Researcher: How does a binder grip a site made mostly of loops, where greasy side chains that favor burial sit among charges and backbone groups that need water or a polar partner? The target is phosphoribosylformylglycinamidine synthase from Heliomicrobium, possibly one domain of it, and the binder is a 76-residue helical minibinder.

Target sequence: MVKAKVIITVKTGFRDPQREALEQRLRKGGEGSNPRAASSPLFTRNGSGLPAAPAIPVVPAGLRTGRYVEFLVDTDDMEAARRQAEEFCRQRLLNEVLEAFTCEIEPLSN

Starting binder: SNAFKKALLLLDFSDNRKQIVRNLKMLPDPYLKKFIRFYDRHHRELAKGMSKREQRKARRIMRMARRLYRRRMAAQ

Co-folded model of the target and the binder:
Amino acid sequence: MVKAKVIITVKTGFRDPQREALEQRLRKGGEGSNPRAASSPLFTRNGSGLPAAPAIPVVPAGLRTGRYVEFLVDTDDMEAARRQAEEFCRQRLLNEVLEAFTCEIEPLSN
Amino acid sequence: SNAFKKALLLLDFSDNRKQIVRNLKMLPDPYLKKFIRFYDRHHRELAKGMSKREQRKARRIMRMARRLYRRRMAAQ
């Protein structure tokens, strides 16, 4: 048997509600005066008395979210396992119109 | 058309209300609007190819879609 490791994401051009909710939570966490932010190693003073811009903004650039799904495939043939796992993903795990996936096949240890 | 085929795939995902709502939320506003308008214009023709169970599911989906669209318009 082998392990299929699948990452499912929202295709470009569609809304990603999970990412939107995460962005909103991150913004809310950054809106208040955050005393730790002034003393954090990620925030330094710039000589004006204000904290310097952080290396990682409150909402990081390029933020994406997705789902991770893994399952076993009952075969020793890596190419057959990939084909079966990908077909299963398209038929059962995602909406092909809205979502994309990547699939990695990993042999089991031992 | 592509919009109709995309709408059918959304209906095809199961009776799981959470999954239907999730799929509708991924639609951009113009696409969600087109989905609703298409159904409103063609529901009689669509019904000819549907069982009673399928028709009830379609009406449920459309109630959710209209509610979602109204909420989006109110937030602008």
């Amino acid at each position: 048997m082998v392990k299929a490791k699948v990452i499912i994401t929202v295709k470009t051009g569609f809304r990603d509600p999970q990412r939107e909710a995460l962005e909103q939570r991150l913004r809310k966490g950054g809106e208040g005066s955050n005393p730790r932010a002034a003393s954090s190693p990620l925030f330094t003073r710039n000589g004006s008395g204000l904290p310097a811009a952080p290396a990682i903004p409150v909402v990081p650039a390029g933020l994406r979210t997705g789902r991770y799904v893994e399952f076993l495939v009952d075969t020793d043939d890596m190419e057959a396992a990939r084909r079966q796992a990908e077909e299963f993903c398209r038929q059962r795990l995602l909406n092909e119109v809205l979502e994309a996936f990547t699939c990695e096949i990993e042999p089991l240890s031992n | 058309s592509n919009a109709f085929k995309k709408a059918l795939l959304l209906l095809d995902f199961s009776d799981n209300r959470k999954q239907i709502v999730r799929n509708l939320k991924m639609l951009p506003d113009p696409y969600l609007k087109k989905f609703i308008r298409f159904y409103d214009r063609h529901h009689r023709e669509l019904a000819k190819g549907m069982s009673k169970r399928e028709q009830r599911k379609a009406r449920r989906i459309m109630r959710m879609a209209r509610r979602l669209y109204r909420r989006r318009m109110a937030a602008q």

Modeller: All the structures and binding effects here are computed estimates that experiments would have to confirm. At the start, binder K6 and L9 in helix 1 rest on target V97. In helix 2, R22 pairs with target E99, N23 meets target L98, K25 meets target P17, and M26 lies against target V10, P17 and L98. Binder P28 touches target F14, while D29 and R72 meet target R15.

Researcher: In the first round, is A7K+N23Y predicted to bind worse than the start?

Modeller: No, better, and it becomes the current lead. Y23 keeps the contact with target L98, adds packing on N95 and E99, and hydrogen bonds to E99 and the N95 backbone. K7 only grazes target V97, which binder K6 stops packing against. Tyrosine's ring and hydroxyl plausibly suit this mixed surface, though the two edits are not separated.

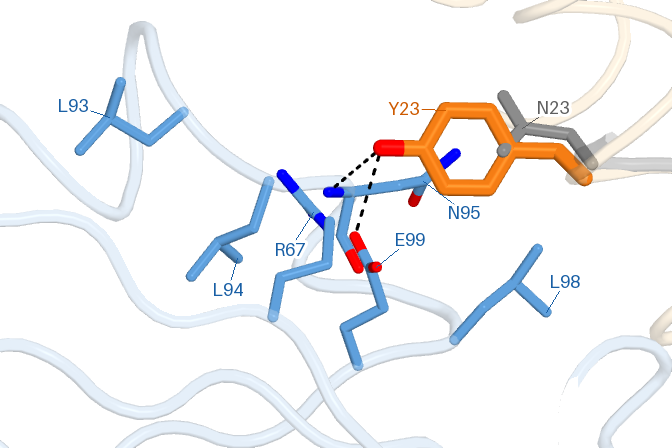
N23Y near target N95, L98 and E99, with the old side chain gray, the new one orange and target residues blue. Here and below, any dashes link polar atoms that lie close in one sampled model; the text counts only contacts that most of the models share.

Researcher: Would L11I+F13Y+K25E be expected to bind better or worse than the current lead?

Modeller: Neither; about the same, so the lead stays. In helix 1, position 11 loses a faint touch on target N95, and position 13 loosens against it. E25 only brushes target P17, where K25 packs. These contacts seem to tolerate some loosening.

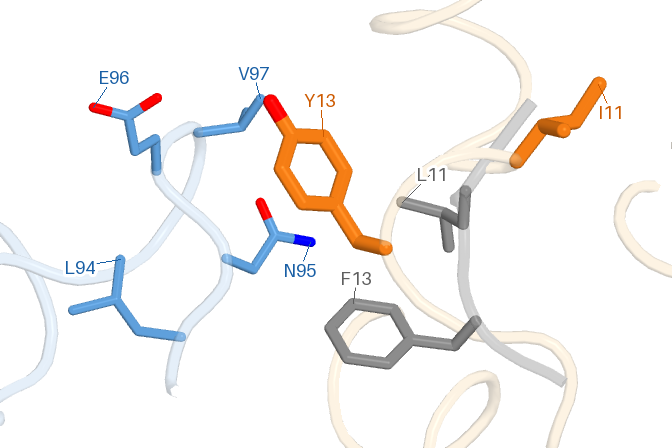
F13Y and L11I near target L94, N95 and V97, with the old binder laid onto the new pose.

Researcher: Could F13I+R22Q+R72Y boost predicted affinity?

Modeller: No, it likely reduces binding greatly, and no reliable pose emerges. In the lead, F13 rests on target N95, R22 forms a salt bridge with target E99, and R72 in helix 4 lies against target R15. Neutral glutamine cannot keep that bridge, which is one possible cause.

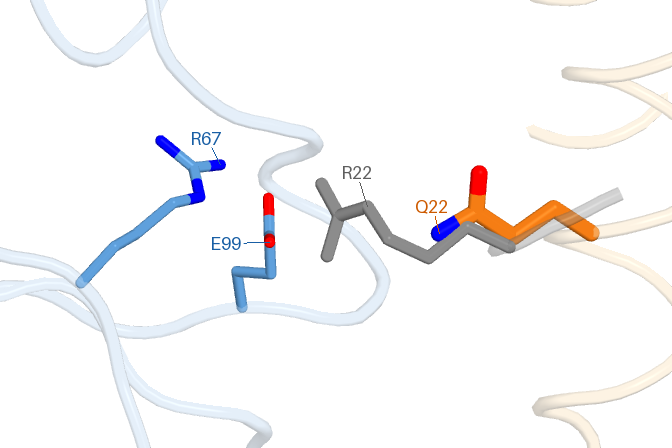
R22Q beside target R67 and E99.

Researcher: Is L27N+D29E+Y31F worse in the predictions?

Modeller: Yes, far worse, with no dependable placement. The lead's loop residue L27 skims target F14, R15 and L98, D29 in helix 3 pairs with target R15, and Y31 has no stable contact. Polar asparagine may suit those greasy neighbors poorly, but any of the edits could contribute.

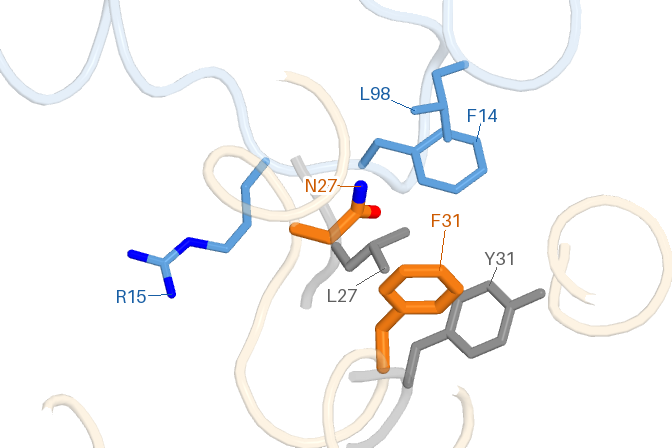
L27N and Y31F near target F14, R15 and L98, laid onto the earlier pose.

Researcher: Would M26S alone bind better or worse, as modelled?

Modeller: Far worse, and its pose is uncertain. M26 fits against target V10, P17 and L98 while its backbone hydrogen bonds to that of target R15. Serine is probably too short and polar to fill this hydrophobic space.

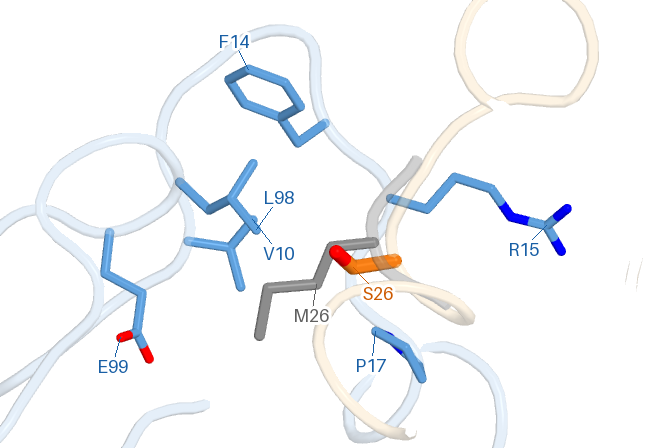
M26S near target V10, R15, P17 and L98, laid onto the earlier pose.

Researcher: Could K7I+R22Y+M26D strengthen computed binding?

Modeller: No, it likely weakens it sharply, leaving no trustworthy pose. K7 has only a light touch on target V97 to lose. However, tyrosine cannot form the salt bridge with target E99, and aspartate brings a charge to methionine's greasy site, where shedding water should be costly.

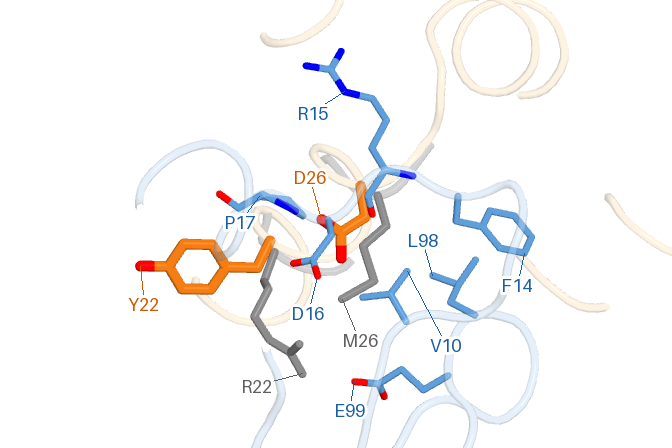
M26D and R22Y near target V10, P17, L98 and E99, laid onto the earlier pose.

Researcher: Is R22K+M26S+P28Y predicted to be worse than the current lead?

Modeller: Yes, far worse, and its placement is unresolved. Lysine keeps the charge that pairs with target E99, while tyrosine replaces the rigid loop proline on target F14. M26S is so damaging alone that this says little about either.

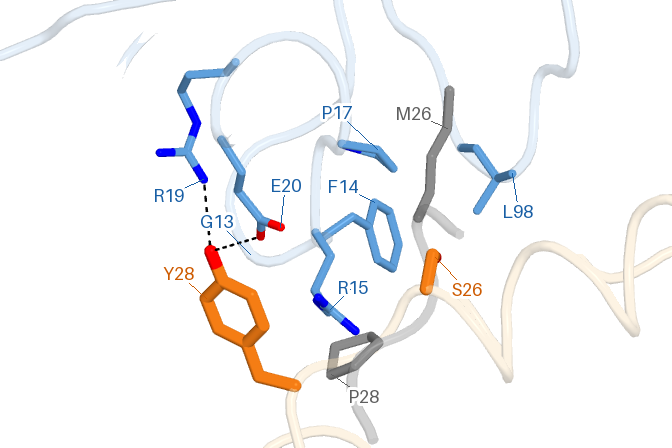
M26S and P28Y near target F14, R15, P17 and L98.

Researcher: Would K7R+L11S+L27S be expected to bind better or worse?

Modeller: Much worse, without a reliable pose. The old side chains make only glancing contacts: K7 with target V97, L11 with N95, and L27 with F14, R15 and L98. Those hardly explain the drop; losing two leucines might also unsettle the binder's own fold.

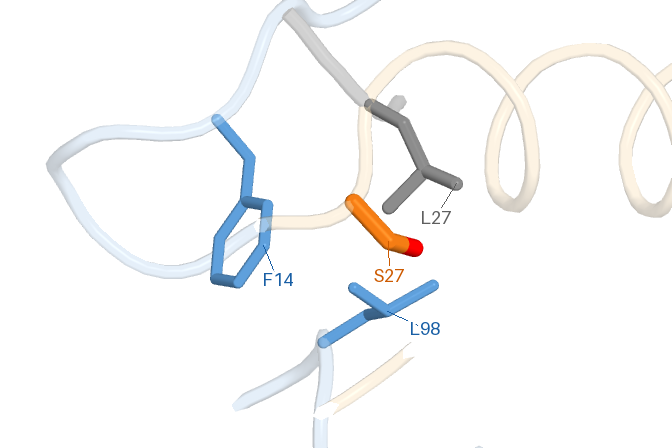
L27S beside target F14 and L98.

Researcher: Could R22E+M26N raise predicted affinity?

Modeller: No, it likely lowers it greatly, and no clear pose forms. Glutamate could attract target R67, but would repel E99, the old salt-bridge partner. Asparagine offers a polar amide to the hydrophobic patch that methionine covers. Either could be responsible.

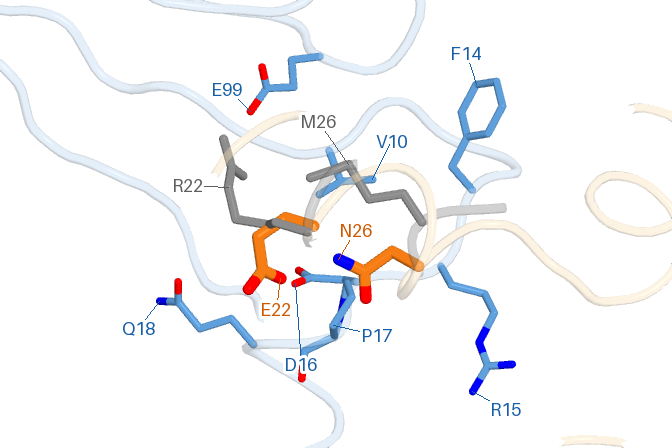
M26N and R22E near target V10, P17, L98 and E99, laid onto the earlier pose.

Researcher: Is F13I+D15S+R22Q computed to bind worse?

Modeller: Yes, far worse, with its position in doubt. Binder D15, in a loop, has no lasting target contact. Suspicion falls on the recurring F13I+R22Q pair, which alters the residues facing target N95 and E99.

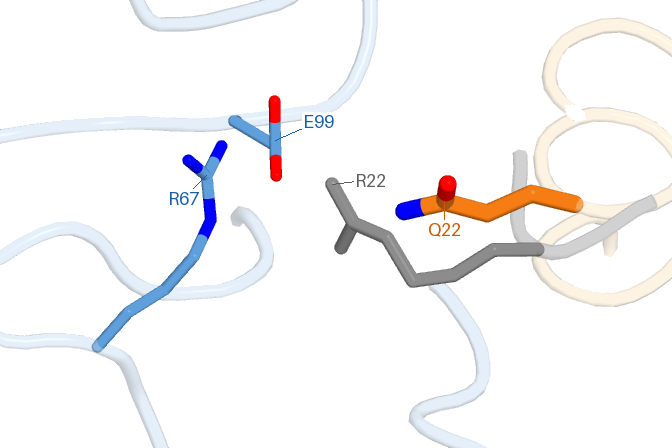
R22Q with target R67 and E99.

Researcher: Would F13I+R72Y bind better or worse in the predictions?

Modeller: Worse than the current lead. I13 only grazes target N95, and Y72 only grazes target R15, so removing a like-charge pairing also costs packing. Adding R22Q to these same edits gives the much larger drop of round three, which suggests that the bridge to target E99 matters.

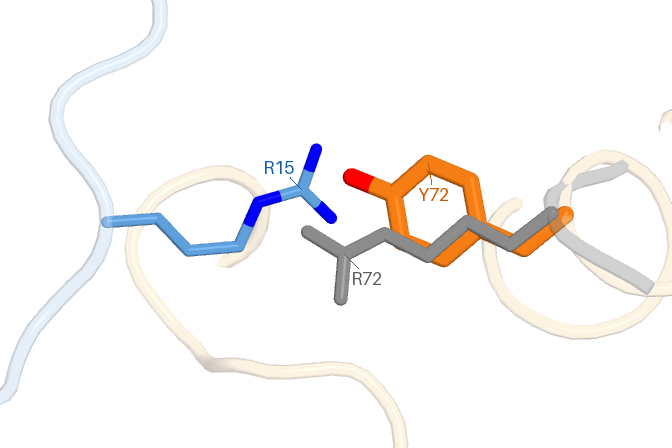
R72Y beside target R15.

Researcher: Could F4E boost modelled binding?

Modeller: Yes, it likely does, and this becomes the current lead. F4 in helix 1 has no stable target contact, whereas E4 rests against target V97, perhaps through its methylene groups. Binder K25 meanwhile loosens from target P17. E4 forms no salt bridge with the target, so the contacts explain the gain only partly.

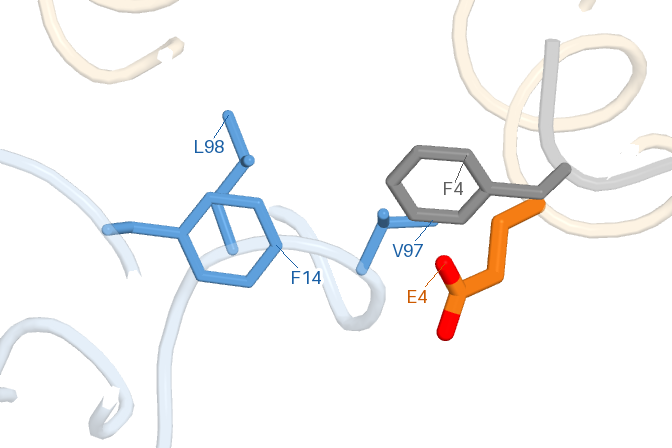
F4E near target F14, V97 and L98.

Researcher: Is D12L+F13I+K25G predicted to be worse than that lead?

Modeller: No, it's better, and all three edits carry forward. L12 gains a faint touch on target N95, position 13 now has no stable contact with either side chain, and G25 skims target R15 and P17 as lysine does. Elsewhere, binder L27 settles onto target L98. The benefit may be indirect, and no single edit can claim it.

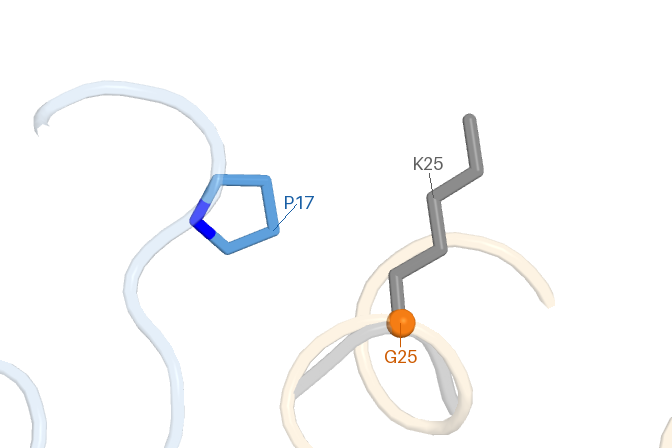
K25G beside target P17.

Researcher: Would P28M+D29P+Y31E be expected to bind better or worse?

Modeller: Far worse. In the current lead, P28 and Y31 both lie against target F14. M28 moves to target R15, E31 loses contact, and P29 gives up the R15 salt bridge. Binder E4 and L27 also lose packing, although the G25 backbone gains a hydrogen bond to target R15. Uncovering the F14 ring is a plausible cost.

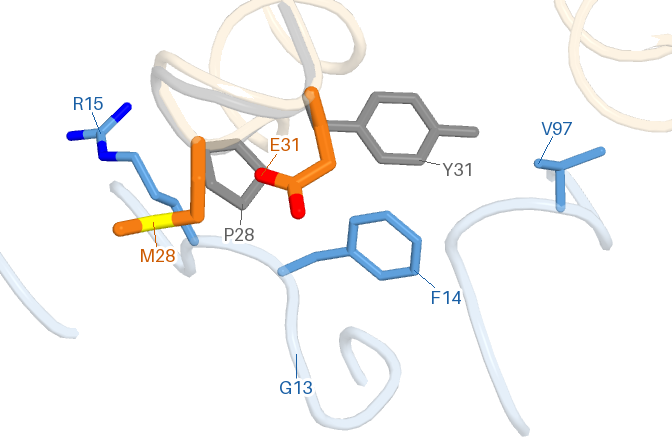
P28M and Y31E near target G13, F14 and R15.

Researcher: Could R22Y+M26E+L27W improve computed affinity?

Modeller: No, it likely cuts it severely, with no credible pose. The edits remove the charge paired with target E99, bring an acid to target V10 and L98, and put a bulky ring where leucine fits against target F14 and L98. Their separate costs are unknown.

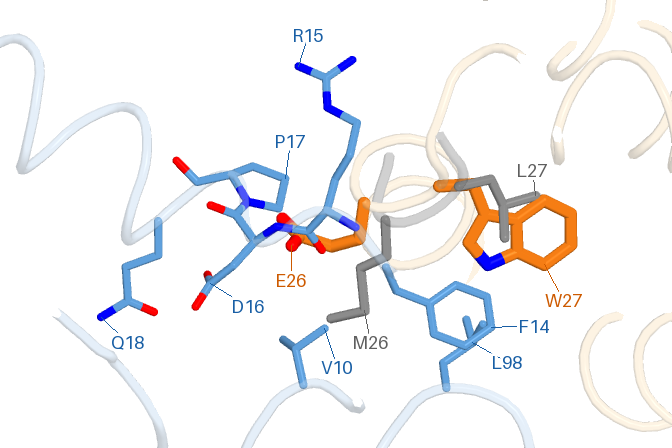
M26E and L27W near target V10, F14 and L98, laid onto the earlier pose.

Researcher: Is V21E+P28T worse, as modelled?

Modeller: Yes, far worse, and the binder shifts. Position 21 in helix 2 has no lasting target contact either way. T28 trades target F14 for packing on R15 and hydrogen bonds to the G13 backbone. Binder L8, L11 and Y23 gain contacts, but E4 and K7 lose their packing around target V97. The new bonds apparently do not repay the lost arrangement.

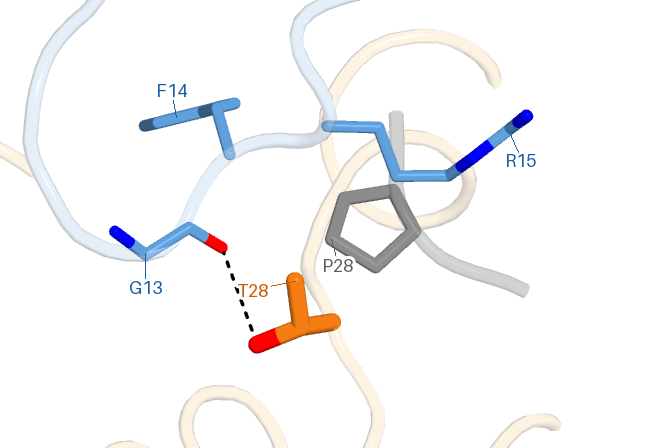
P28T near target G13, F14 and R15.

Researcher: Would L8T+Y23H+Y31T bind better or worse in the predictions?

Modeller: Much worse. L8 lies against target V97 and L98, while T8 only brushes V97. H23 keeps a hydrogen bond to target E99 but loses the one to the N95 backbone, and T31 leaves target F14. Binder E4 and L27 lose packing too, though M26 gains some on target E99. The smaller side chains probably cover too little surface.

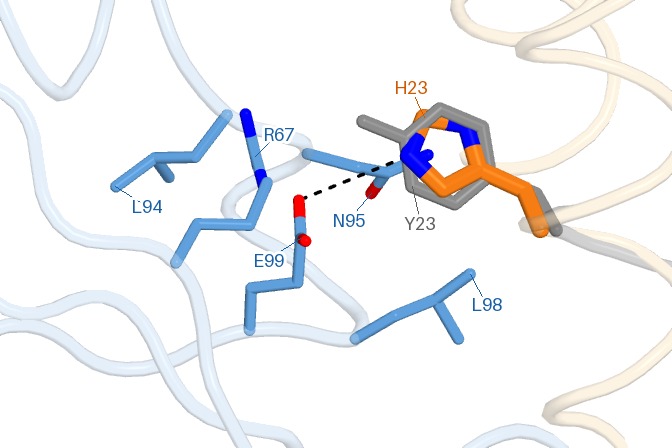
Y23H near target N95, L98 and E99.

Researcher: Could D29V boost predicted affinity?

Modeller: No, binding likely stays level, and the lead keeps D29. The salt bridge to target R15 disappears, while the binder's G25 backbone gains a hydrogen bond to that arginine. The bridge may be worth little or may be compensated, so its loss alone probably does not explain P28M+D29P+Y31E.

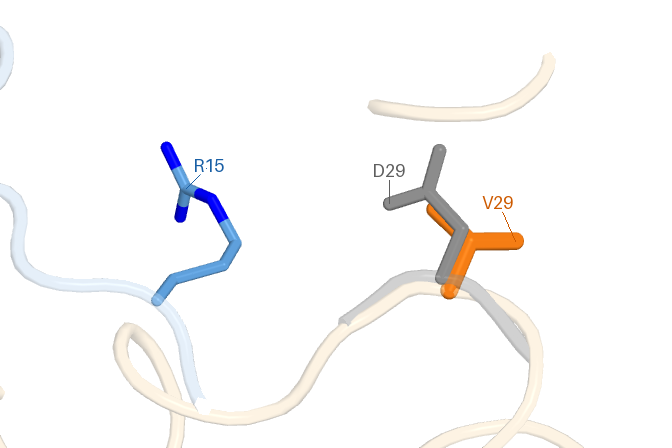
D29V beside target R15.

Researcher: Is E4V+K7Y+Y31L expected to bind worse?

Modeller: No, it's comparable, so the lead stands. Y7 replaces lysine's salt bridge to target E96 with a hydrogen bond and keeps the packing on E96 and V97. L31 still covers target F14. V4 only grazes target V97, and binder L27 loosens from target L98. Preserved coverage at positions 7 and 31 may be enough.

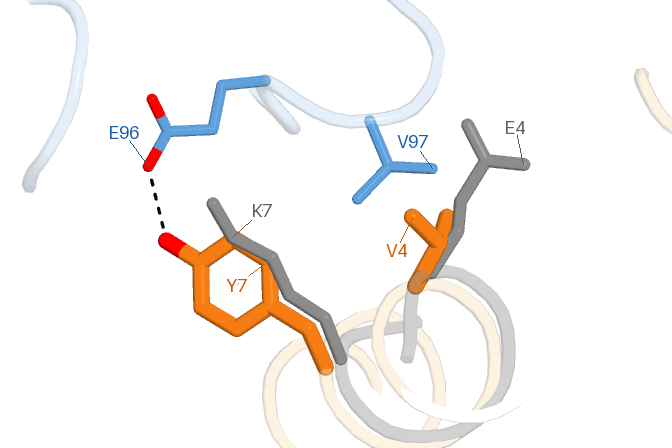
K7Y and E4V beside target E96 and V97.

Researcher: Which design comes out best overall?

Modeller: The one carrying F4E+A7K+D12L+F13I+N23Y+K25G. It is predicted to bind far better than the start, with a confidently modelled interface.

Final binder: SNAEKKKLLLLLISDNRKQIVRYLGMLPDPYLKKFIRFYDRHHRELAKGMSKREQRKARRIMRMARRLYRRRMAAQ

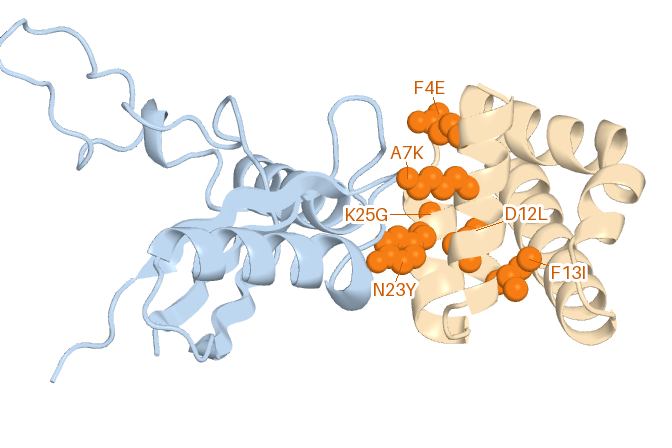
The final complex, with the target pale blue, the binder pale orange and side chains that differ from the start as orange spheres.

Researcher: What does this target want from a binder?

Modeller: The predictions favor a helix 2 with hydrophobic M26 against target V10 and L98, Y23 packing and hydrogen bonding at target N95 and E99, and positive R22 paired with E99. Around these, they favor nonpolar cover: binder L8 on target V97 and L98, and binder L27, P28 and a tyrosine or leucine at 31 on target F14. Most of that evidence comes from combined edits.

At the edges, they prefer glutamate to phenylalanine at binder position 4, and tolerate lysine or tyrosine at 7 and aspartate or valine at 29. They disfavor polar or acidic replacements for M26, removing the positive charge at 22, and combinations that replace L27 or P28 or strip the cover from target F14, even when new hydrogen bonds appear.